Target, a DUF4468 domain-containing protein from Chryseobacterium: MKTKKIVLFIIYFIKCGFSFAQKKEINYTEERHKFNKKLIVNQCYNMVKKQITNNDEFKGSFLGLVKTKTGKTYFIVKSSYIFNLNKSATAESQIFVYNYKNEFVGYYYLSNINQLPWKLFHNKLYFNNKDCREKIIVDFTTCIPNAINLKCNGVDDFIELK

Starting design, an 84-residue minibinder: MEYRREEWEGEGASAENVIRAFRELLELLNPGDPGAIAARALIELVAANPDSQFNLRIVYEETTNEETGSSIVRVIMELEILEN

Here is the predicted structure of the unmutated complex.
Amino acid sequence: MKTKKIVLFIIYFIKCGFSFAQKKEINYTEERHKFNKKLIVNQCYNMVKKQITNNDEFKGSFLGLVKTKTGKTYFIVKSSYIFNLNKSATAESQIFVYNYKNEFVGYYYLSNINQLPWKLFHNKLYFNNKDCREKIIVDFTTCIPNAINLKCNGVDDFIELK
Amino acid sequence: MEYRREEWEGEGASAENVIRAFRELLELLNPGDPGAIAARALIELVAANPDSQFNLRIVYEETTNEETGSSIVRVIMELEILEN
Repeated sequence: MKTKKIVLFIIYFIKCGFSFAQKKEINYTEERHKFNKKLIVNQCYNMVKKQITNNDEFKGSFLGLVKTKTGKTYFIVKSSYIFNLNKSATAESQIFVYNYKNEFVGYYYLSNINQLPWKLFHNKLYFNNKDCREKIIVDFTTCIPNAINLKCNGVDDFIELK
Repeated sequence: MEYRREEWEGEGASAENVIRAFRELLELLNPGDPGAIAARALIELVAANPDSQFNLRIVYEETTNEETGSSIVRVIMELEILEN
């Protein structure tokens, strides 16, 4: 039996301030890694975060860590980037892998958002694409695979670690 | 005009994770902002329920006028306390 208590705050206010923040050259790759690493630092599974700036959106969540049988630790993030939100929006859906020092190891570039994994549990990454009959599990216990096969309705879909 | 929005959404999140999300929100706010006062109050509420799970939605939305440097900020904080 669960009893729920709900609290809601909606607050508007004006911030006045002069910022001398140095205008930085925008590098999409660096900004995406910054967003992903923030998810890792908090190590908050069960949380989804979005960051929207003008017409661009980063969305992601920390799936968890993998500890291989050789003792290496990796952090796994699922992440999407949507640009041109107000027009012909284009999405990039990816699974990012970082080592224990939060250094980029590689990513799997997915074909669509339905290929994003829904959980990581005991070194296994679970996929449940509702458009596919296969329930895919990728086991990271031995290593981070150089490729994964997200087979869909009998058709292989090999995705390389890049 | 510059537009910025950050969102946190959690389902069945632990007290620790909810507090961390509010602390990230506080990094975007000044200590005296009404949103900061409310966020700190919610941190205390969550800390008083350390074994509970929570459903959380936080929205920080900021529109800045580049010419004046002033910003209109909207903060939404939704919190459900799930009890056994």

The site centred on two target strands. In the starting complex, binder strand 1 paired with the target from Asn46 to Asn54, while binder helix 1 lay against the adjoining target residues Asn42, Cys44 and Tyr45. Binder strand 3 paired with the target from Thr3 to Lys15, a stretch with a hydrophobic middle that also met binder helix 2.

All structures and binding effects described here were predicted by computation, and none was measured. Each mutant was made from, and compared with, the best design up to that point, called the working design. Swaps always refer to binder residues.

## Mutant 1

Predicted affinity decreased with p.Arg4Thr + p.Arg5Thr, and the starting design was retained. In binder strand 1, Thr4 gained packing against target Thr53. Binder Thr5 kept the backbone hydrogen bond to target Ile52 but lost the packing that arginine had supplied, and the backbone bond from binder Glu11 to target Asn46 also disappeared. Arginine's long aliphatic stem may have covered the isoleucine better, although the swaps were not tested separately.

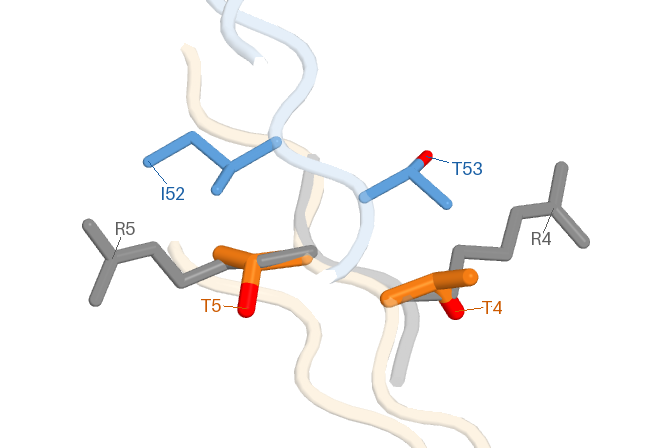
Binder swaps p.Arg4Thr + p.Arg5Thr beside target Ile52 and Thr53, with old side chains in gray, new ones in orange and target residues in blue. Dashes in these pictures mark polar contacts in a single prediction; the text follows the consensus of the predictions, so the two can differ.

## Mutant 2

The pair p.Glu6Tyr + p.Val73Tyr lowered predicted affinity and was dropped. Binder Glu6 had formed a salt bridge with target Lys49 and rested against target Gln51. Binder Val73, in strand 3, had paired with the backbone of target Phe13 and contacted both that residue and target Lys15. Neither tyrosine could be placed reliably, so lost charge and excess bulk remained only possible explanations.

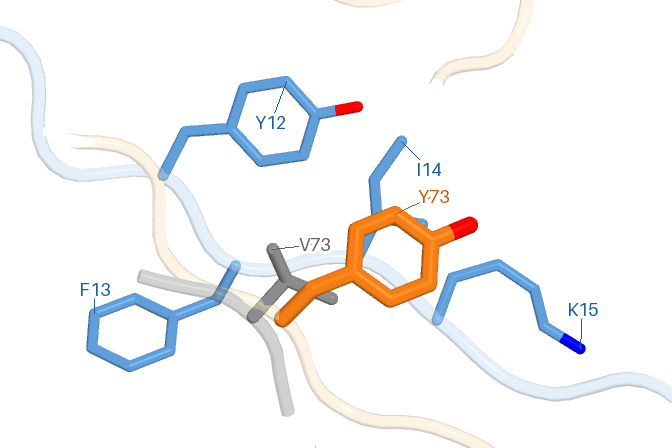
Binder swap p.Val73Tyr with target Tyr12, Phe13, Ile14 and Lys15.

## Mutant 3

With p.Arg5Lys + p.Leu56Phe, predicted affinity decreased, leaving the working design as it was. Binder Lys5 preserved the backbone bond and packing with target Ile52, and binder Phe56 in strand 2 met target Met47 as leucine had. The contacts did not explain the decrease.

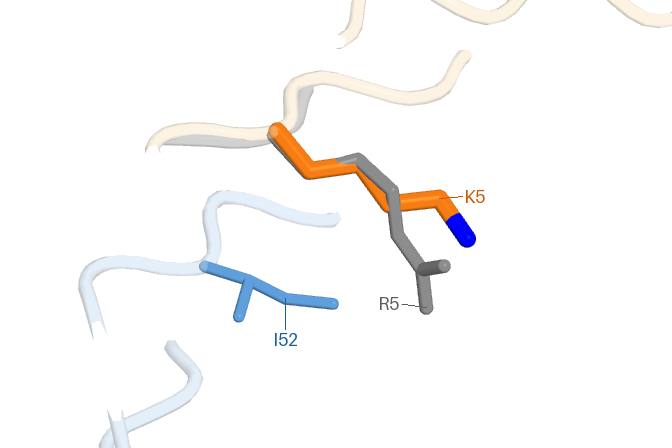
Binder swap p.Arg5Lys next to target Ile52.

## Mutant 4

Introducing p.Glu11Asn + p.Ile76Phe left predicted affinity about the same, and neither swap was kept. Binder position 11 still bonded to target Asn46 through its backbone, an interaction that needs no particular side chain. In binder strand 3, the larger Phe76 reached target Leu8 as well as Ile10. Binder Glu7 also gained a salt bridge to target Lys50, but these additions brought no net benefit.

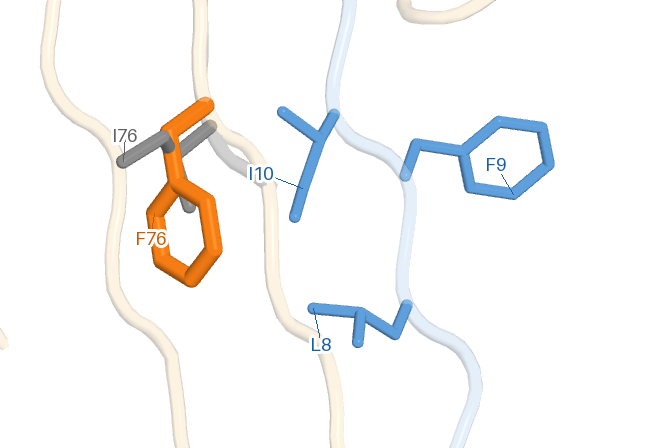
Binder swap p.Ile76Phe with target Leu8, Phe9 and Ile10.

## Mutant 5

Predicted affinity was essentially unchanged by p.Asn17Asp + p.Ile76Thr, so the pair was set aside. In binder helix 1, Asp17 stayed against target Cys44 but lost the hydrogen bond to the backbone of target Tyr45. The smaller, more polar binder Thr76 only grazed target Ile10, where isoleucine had packed. Elsewhere, binder Glu24 gained packing with target Asn42, while binder Tyr3 lost its packing with target Ile52 and binder Glu11 its bond to target Asn46.

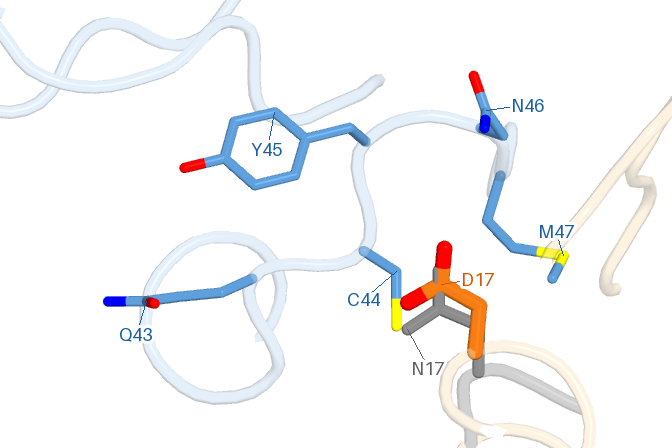
Binder swap p.Asn17Asp beside the target segment from Gln43 to Met47.

## Mutant 6

The combination p.Ala38Lys + p.Ile76Val made little difference to predicted affinity and was not carried forward. In binder helix 2, Lys38 contacted target Ile11, whereas alanine had contacted target Phe9. Binder Val76 maintained the packing against target Ile10. Together with mutants 4 and 5, this suggested that binder position 76 tolerated varied side chains, though each was tested alongside another swap.

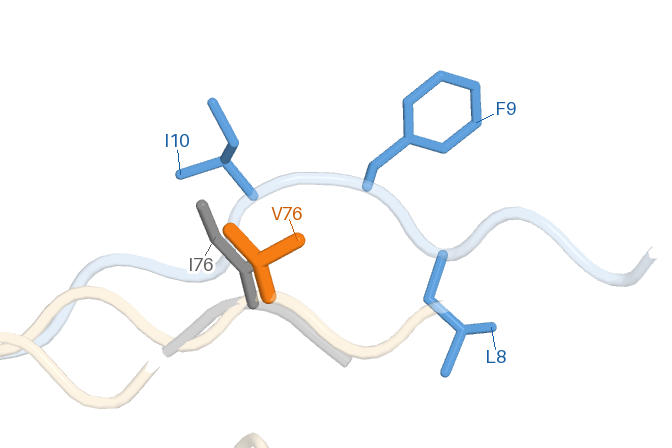
Binder swap p.Ile76Val with target Leu8, Phe9 and Ile10.

## Mutant 7

Predicted affinity increased with p.Asn17Asp + p.Ser70Ile, and this mutant became the working design. Binder Asp17 sat only loosely by target residues Gln43 to Met47, without asparagine's packing or hydrogen bond. Binder Ile70 in strand 3, like the serine before it, made only marginal contact around target Lys15.

The gains appeared elsewhere: binder Glu6 packed against target Lys49, binder Glu7 formed a salt bridge with target Lys50, and binder Arg20 bonded to the backbone of target Gln43. The bond from binder Glu11 to target Asn46 was lost. Contacts at the swapped positions did not account for the increase, and neither swap could be credited alone.

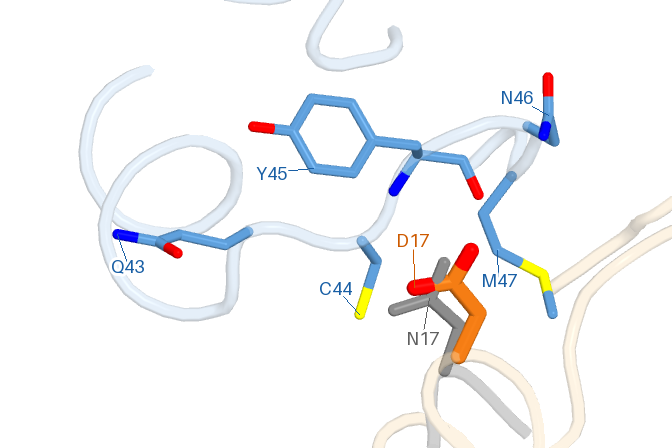
Binder swap p.Asn17Asp with target Gln43, Cys44, Tyr45, Asn46 and Met47.

## Mutant 8

After p.Ile70Val + p.Glu83Lys, predicted affinity held roughly steady, and the working design stood. Binder Val70 remained at the fringe of the interface. The charge reversal at binder position 83 removed a salt bridge to target Lys5, a backbone bond to target Thr3 and packing against both. Binder Leu82 also lost contact with target Lys4. That these losses were tolerated suggested a small contribution from this end of binder strand 3.

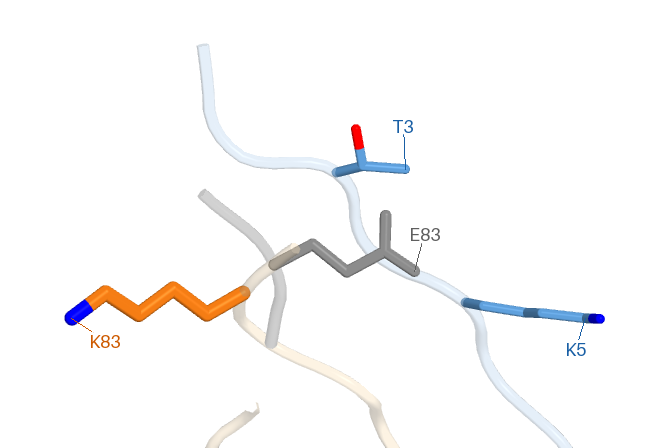
Binder swap p.Glu83Lys near target Thr3 and Lys5.

## Mutant 9

The swaps p.Arg4Tyr + p.Arg74Thr raised predicted affinity, and both entered the working design. Binder Arg4 had only brushed target Ile52, whereas Tyr4 packed against target Phe20 and Gln51. Binder Leu28 also came into contact with target Phe20. Binder Thr74 lay against target Tyr12 as arginine had. The broad aromatic face at position 4 offered a plausible explanation, but its effect was not isolated, and its contact with target Phe20 did not persist in later working models.

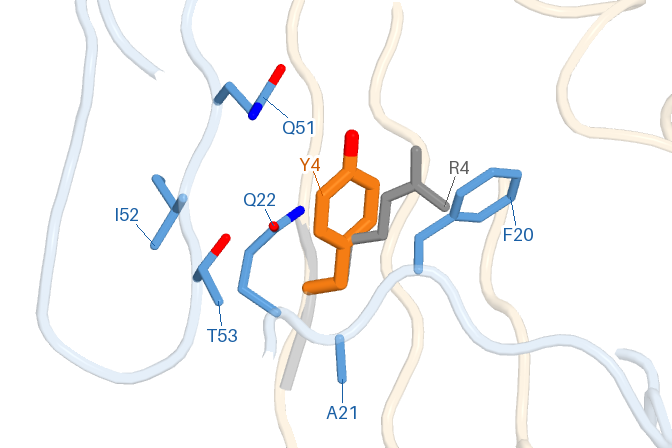
Binder swap p.Arg4Tyr among target residues including Phe20, Gln51 and Ile52.

## Mutant 10

For p.Tyr3Asn + p.Thr74Val, the result was a decrease in predicted affinity, and the pair was discarded. Binder Asn3 kept the backbone pairing with target Asn54 but lost the tyrosine's packing against target Ile52 and Asn54. Contacts from binder Glu2 to target Asn54 and from binder Leu28 to target Phe20 also vanished. Because binder Val74 still met target Tyr12, removal of the ring at position 3 seemed the likelier cause.

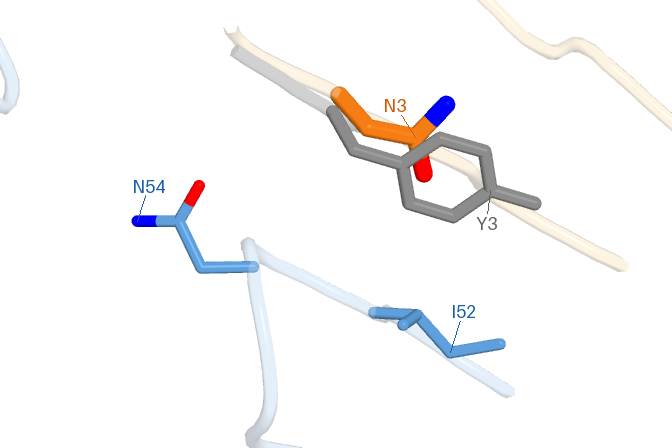
Binder swap p.Tyr3Asn with target Ile52 and Asn54.

## Mutant 11

The single swap p.Arg20Lys increased predicted affinity and was adopted. In binder helix 1, arginine had hydrogen-bonded to the backbones of target Asn42 and Gln43. Lysine kept the first bond and packed against target Cys44. Nearby, binder Glu11 and Gly12 gained backbone bonds to target Asn46, and binder Asp17 bonded to the backbone of target Tyr45. Since the charge was conserved, the slimmer lysine tip may have let this target loop settle more closely against the binder.

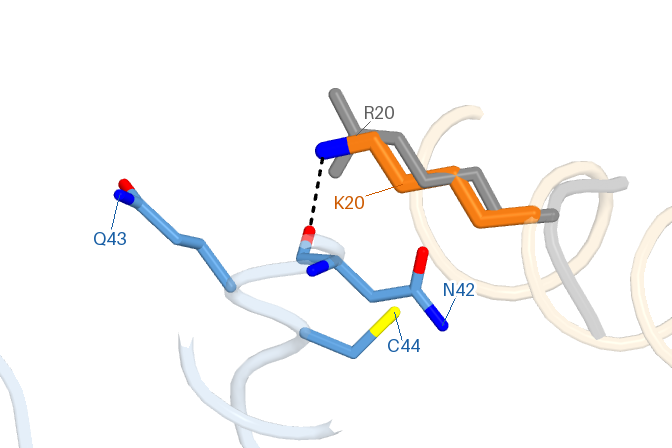
Binder swap p.Arg20Lys beside target Asn42, Gln43 and Cys44.

## Mutant 12

On its own, p.Trp8Asp decreased predicted affinity, so the tryptophan stayed. In binder strand 1, Trp8 had packed against target Lys49. Aspartate formed a salt bridge with that lysine instead, but binder Glu6 lost both its own bridge and its packing there, and binder Gly12 lost its bond to target Asn46. The swap apparently traded one ion pair for another while giving up aromatic cover of the lysine.

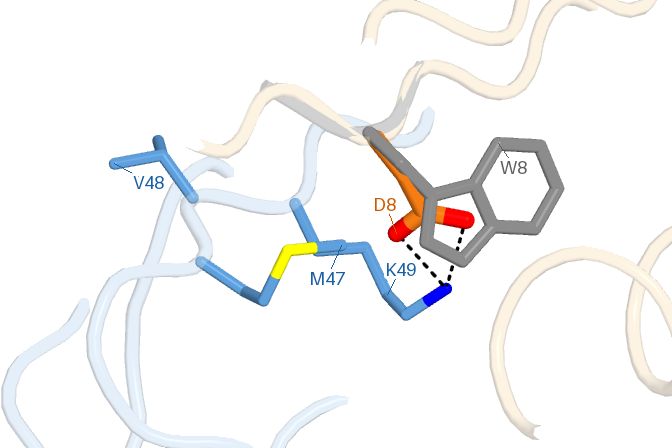
Binder swap p.Trp8Asp with target Met47, Val48 and Lys49.

## Mutant 13

With p.Asp17Ser + p.Glu62Lys, predicted affinity stayed about level, and neither swap was retained. Binder Ser17 still met target Cys44 but no longer bonded to target Tyr45. Binder position 62, in strand 2, went from a glancing contact with target Ser19 to no stable contact. New packing elsewhere, including binder Lys20 against target Asn42, may have offset the losses.

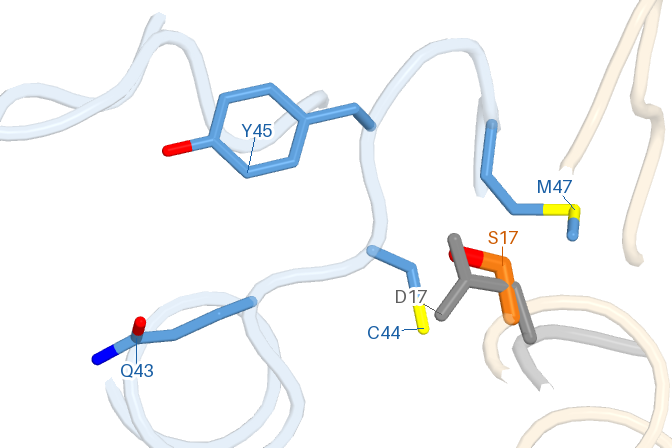
Binder swap p.Asp17Ser near target Gln43, Cys44, Tyr45 and Met47.

## Mutant 14

The swap p.Asn84Ser had no appreciable effect on predicted affinity and was not kept. The binder's last residue had scarcely reached target Met1, and serine made no lasting contact, consistent with a position outside the main interface.

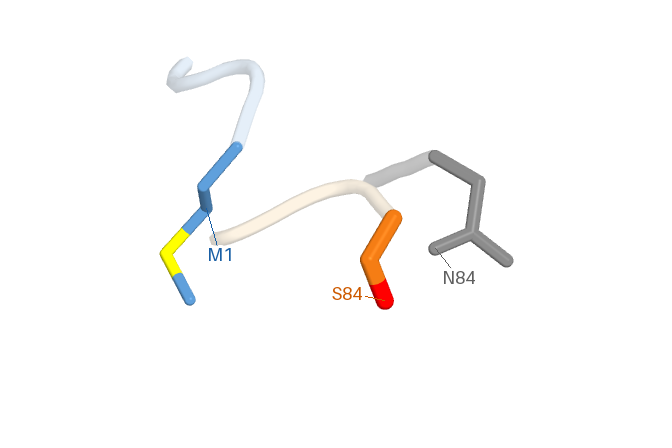
Binder swap p.Asn84Ser and target Met1.

## Mutant 15

Combining p.Ile70Glu + p.Met77Trp decreased predicted affinity, and the working design was unchanged. Binder Glu70 gained packing against target Ile14. Binder Met77 by then made only faint contact with the target, whereas Trp77 paired with the backbone of target Phe9 and packed against target Phe9 and Ile11. However, binder Glu6 lost its packing with target Lys49, and binder Gly12 its bond to target Asn46. The local gains did not explain the outcome, and these distant losses may have mattered more.

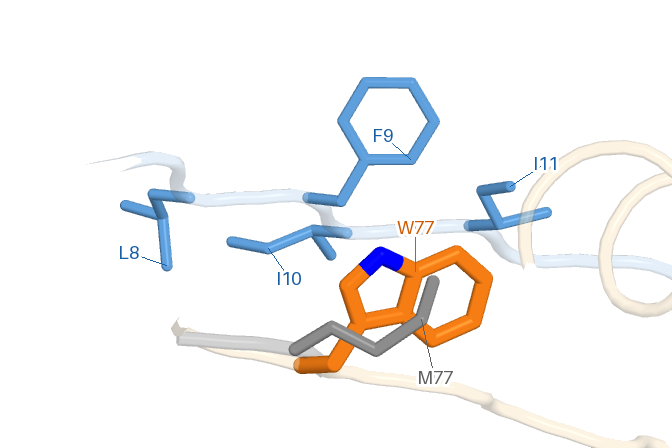
Binder swap p.Met77Trp along the target strand from Leu8 to Ile11.

## Mutant 16

The pair p.Tyr3Arg + p.Lys20Arg caused a large decrease in predicted affinity and was rejected. Binder Arg3 retained the backbone bonds to target Asn54 but lost packing against target Ile52 and Asn54. Binder Arg20 made the same direct contacts as lysine, yet the bonds from binder Glu11 and Gly12 to target Asn46 disappeared. Both swaps probably contributed, since one removed the ring also lost in mutant 10 and the other reversed mutant 11.

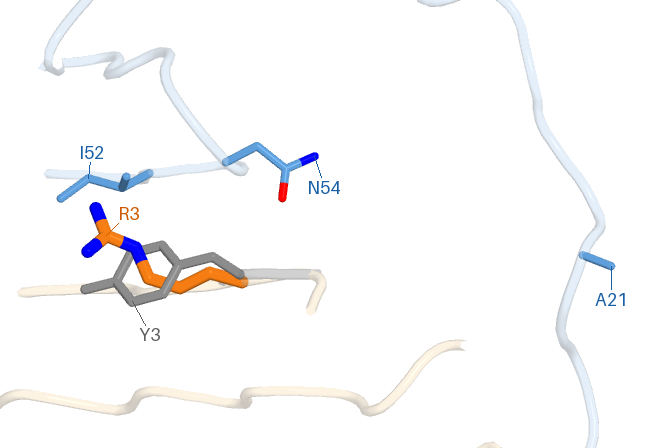
Binder swap p.Tyr3Arg with target Ala21, Ile52 and Asn54.

## Mutant 17

With p.Arg5Lys + p.Lys20Ala, predicted affinity decreased sharply, and both swaps were dropped. Binder Lys5 again preserved the contacts with target Ile52. Binder Ala20, short and lacking a side-chain donor, lost the hydrogen bond to target Asn42 and the packing against target Cys44. Binder Glu6 and Glu7 also lost packing with target Lys49 and Lys50, respectively. Truncation at position 20 was the more visible cause, but p.Arg5Lys had accompanied a decrease in mutant 3 and could have contributed.

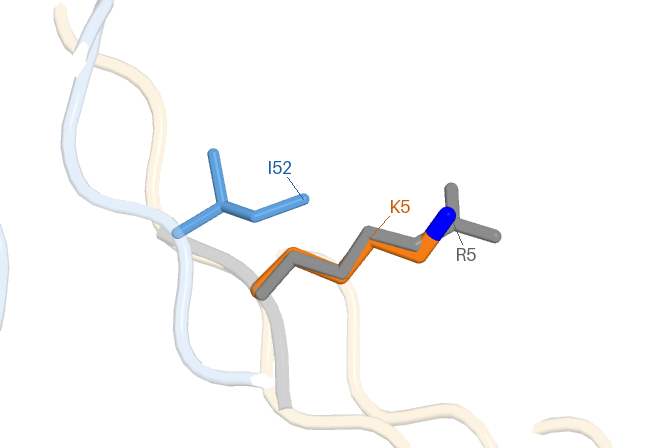
Binder swap p.Arg5Lys beside target Ile52.

## Mutant 18

Introducing p.Tyr4Arg + p.Met77Lys reduced predicted affinity, so the working design was retained. Binder Arg4 lost the tyrosine's packing against target Gln51 and only skimmed target Ile52. Binder Lys77 made a backbone bond to target Phe9 but placed a charge beside a hydrophobic stretch. The result agreed with the preference for Tyr4 suggested by mutant 9, although both replacements of binder Met77 had also come with decreases.

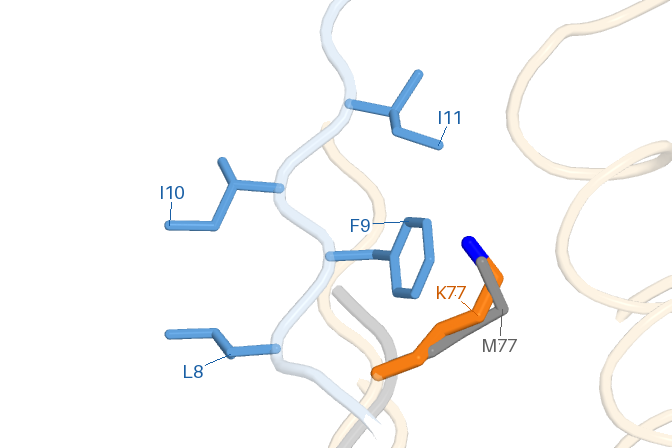
Binder swap p.Met77Lys with target Leu8, Phe9, Ile10 and Ile11.

## Final design and target preferences

The best design overall was mutant 11: MEYYREEWEGEGASAEDVIKAFRELLELLNPGDPGAIAARALIELVAANPDSQFNLRIVYEETTNEETGISIVTVIMELEILEN

It carried p.Arg4Tyr + p.Asn17Asp + p.Arg20Lys + p.Ser70Ile + p.Arg74Thr. Its predicted affinity was far higher than that of the starting design, and its interface was modelled with confidence.

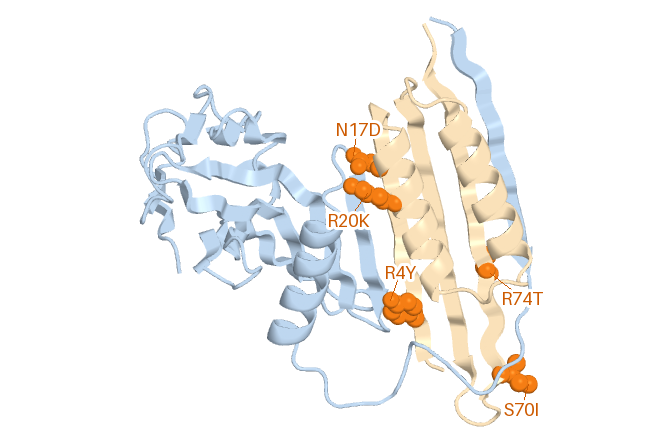
The whole final complex, with the target in pale blue, the binder in pale orange and side chains that differ from the start as orange spheres.

The predictions favored an interface carried by binder strand 1, paired with the target from Asn46 to Asn54. Its preferred side chains were aromatic at positions 3, 4 and 8, covering target Ile52, Gln51 and Lys49, respectively, though only Trp8 was tested alone. Binder Arg5 added packing against target Ile52, and binder Leu56 against target Met47. Acidic binder residues met the target's lysines: Glu6 and Glu24 paired with Lys49, Glu7 with Lys50, and Glu66 with Lys23. In binder helix 1, the clearest preference was for lysine at position 20, bonded to the backbone of target Asn42 and lying against target Cys44.

Binder position 17 accepted several small polar residues, and positions 76, 83 and 84 appeared tolerant. Binder strand 3 was not among the firm contacts of the final model, and bulkier aromatic residues there brought no predicted gain. The predictions argued against removing the aromatic rings of strand 1, replacing Lys20 with arginine or alanine and, less certainly, changing Arg5, Glu6 or Met77.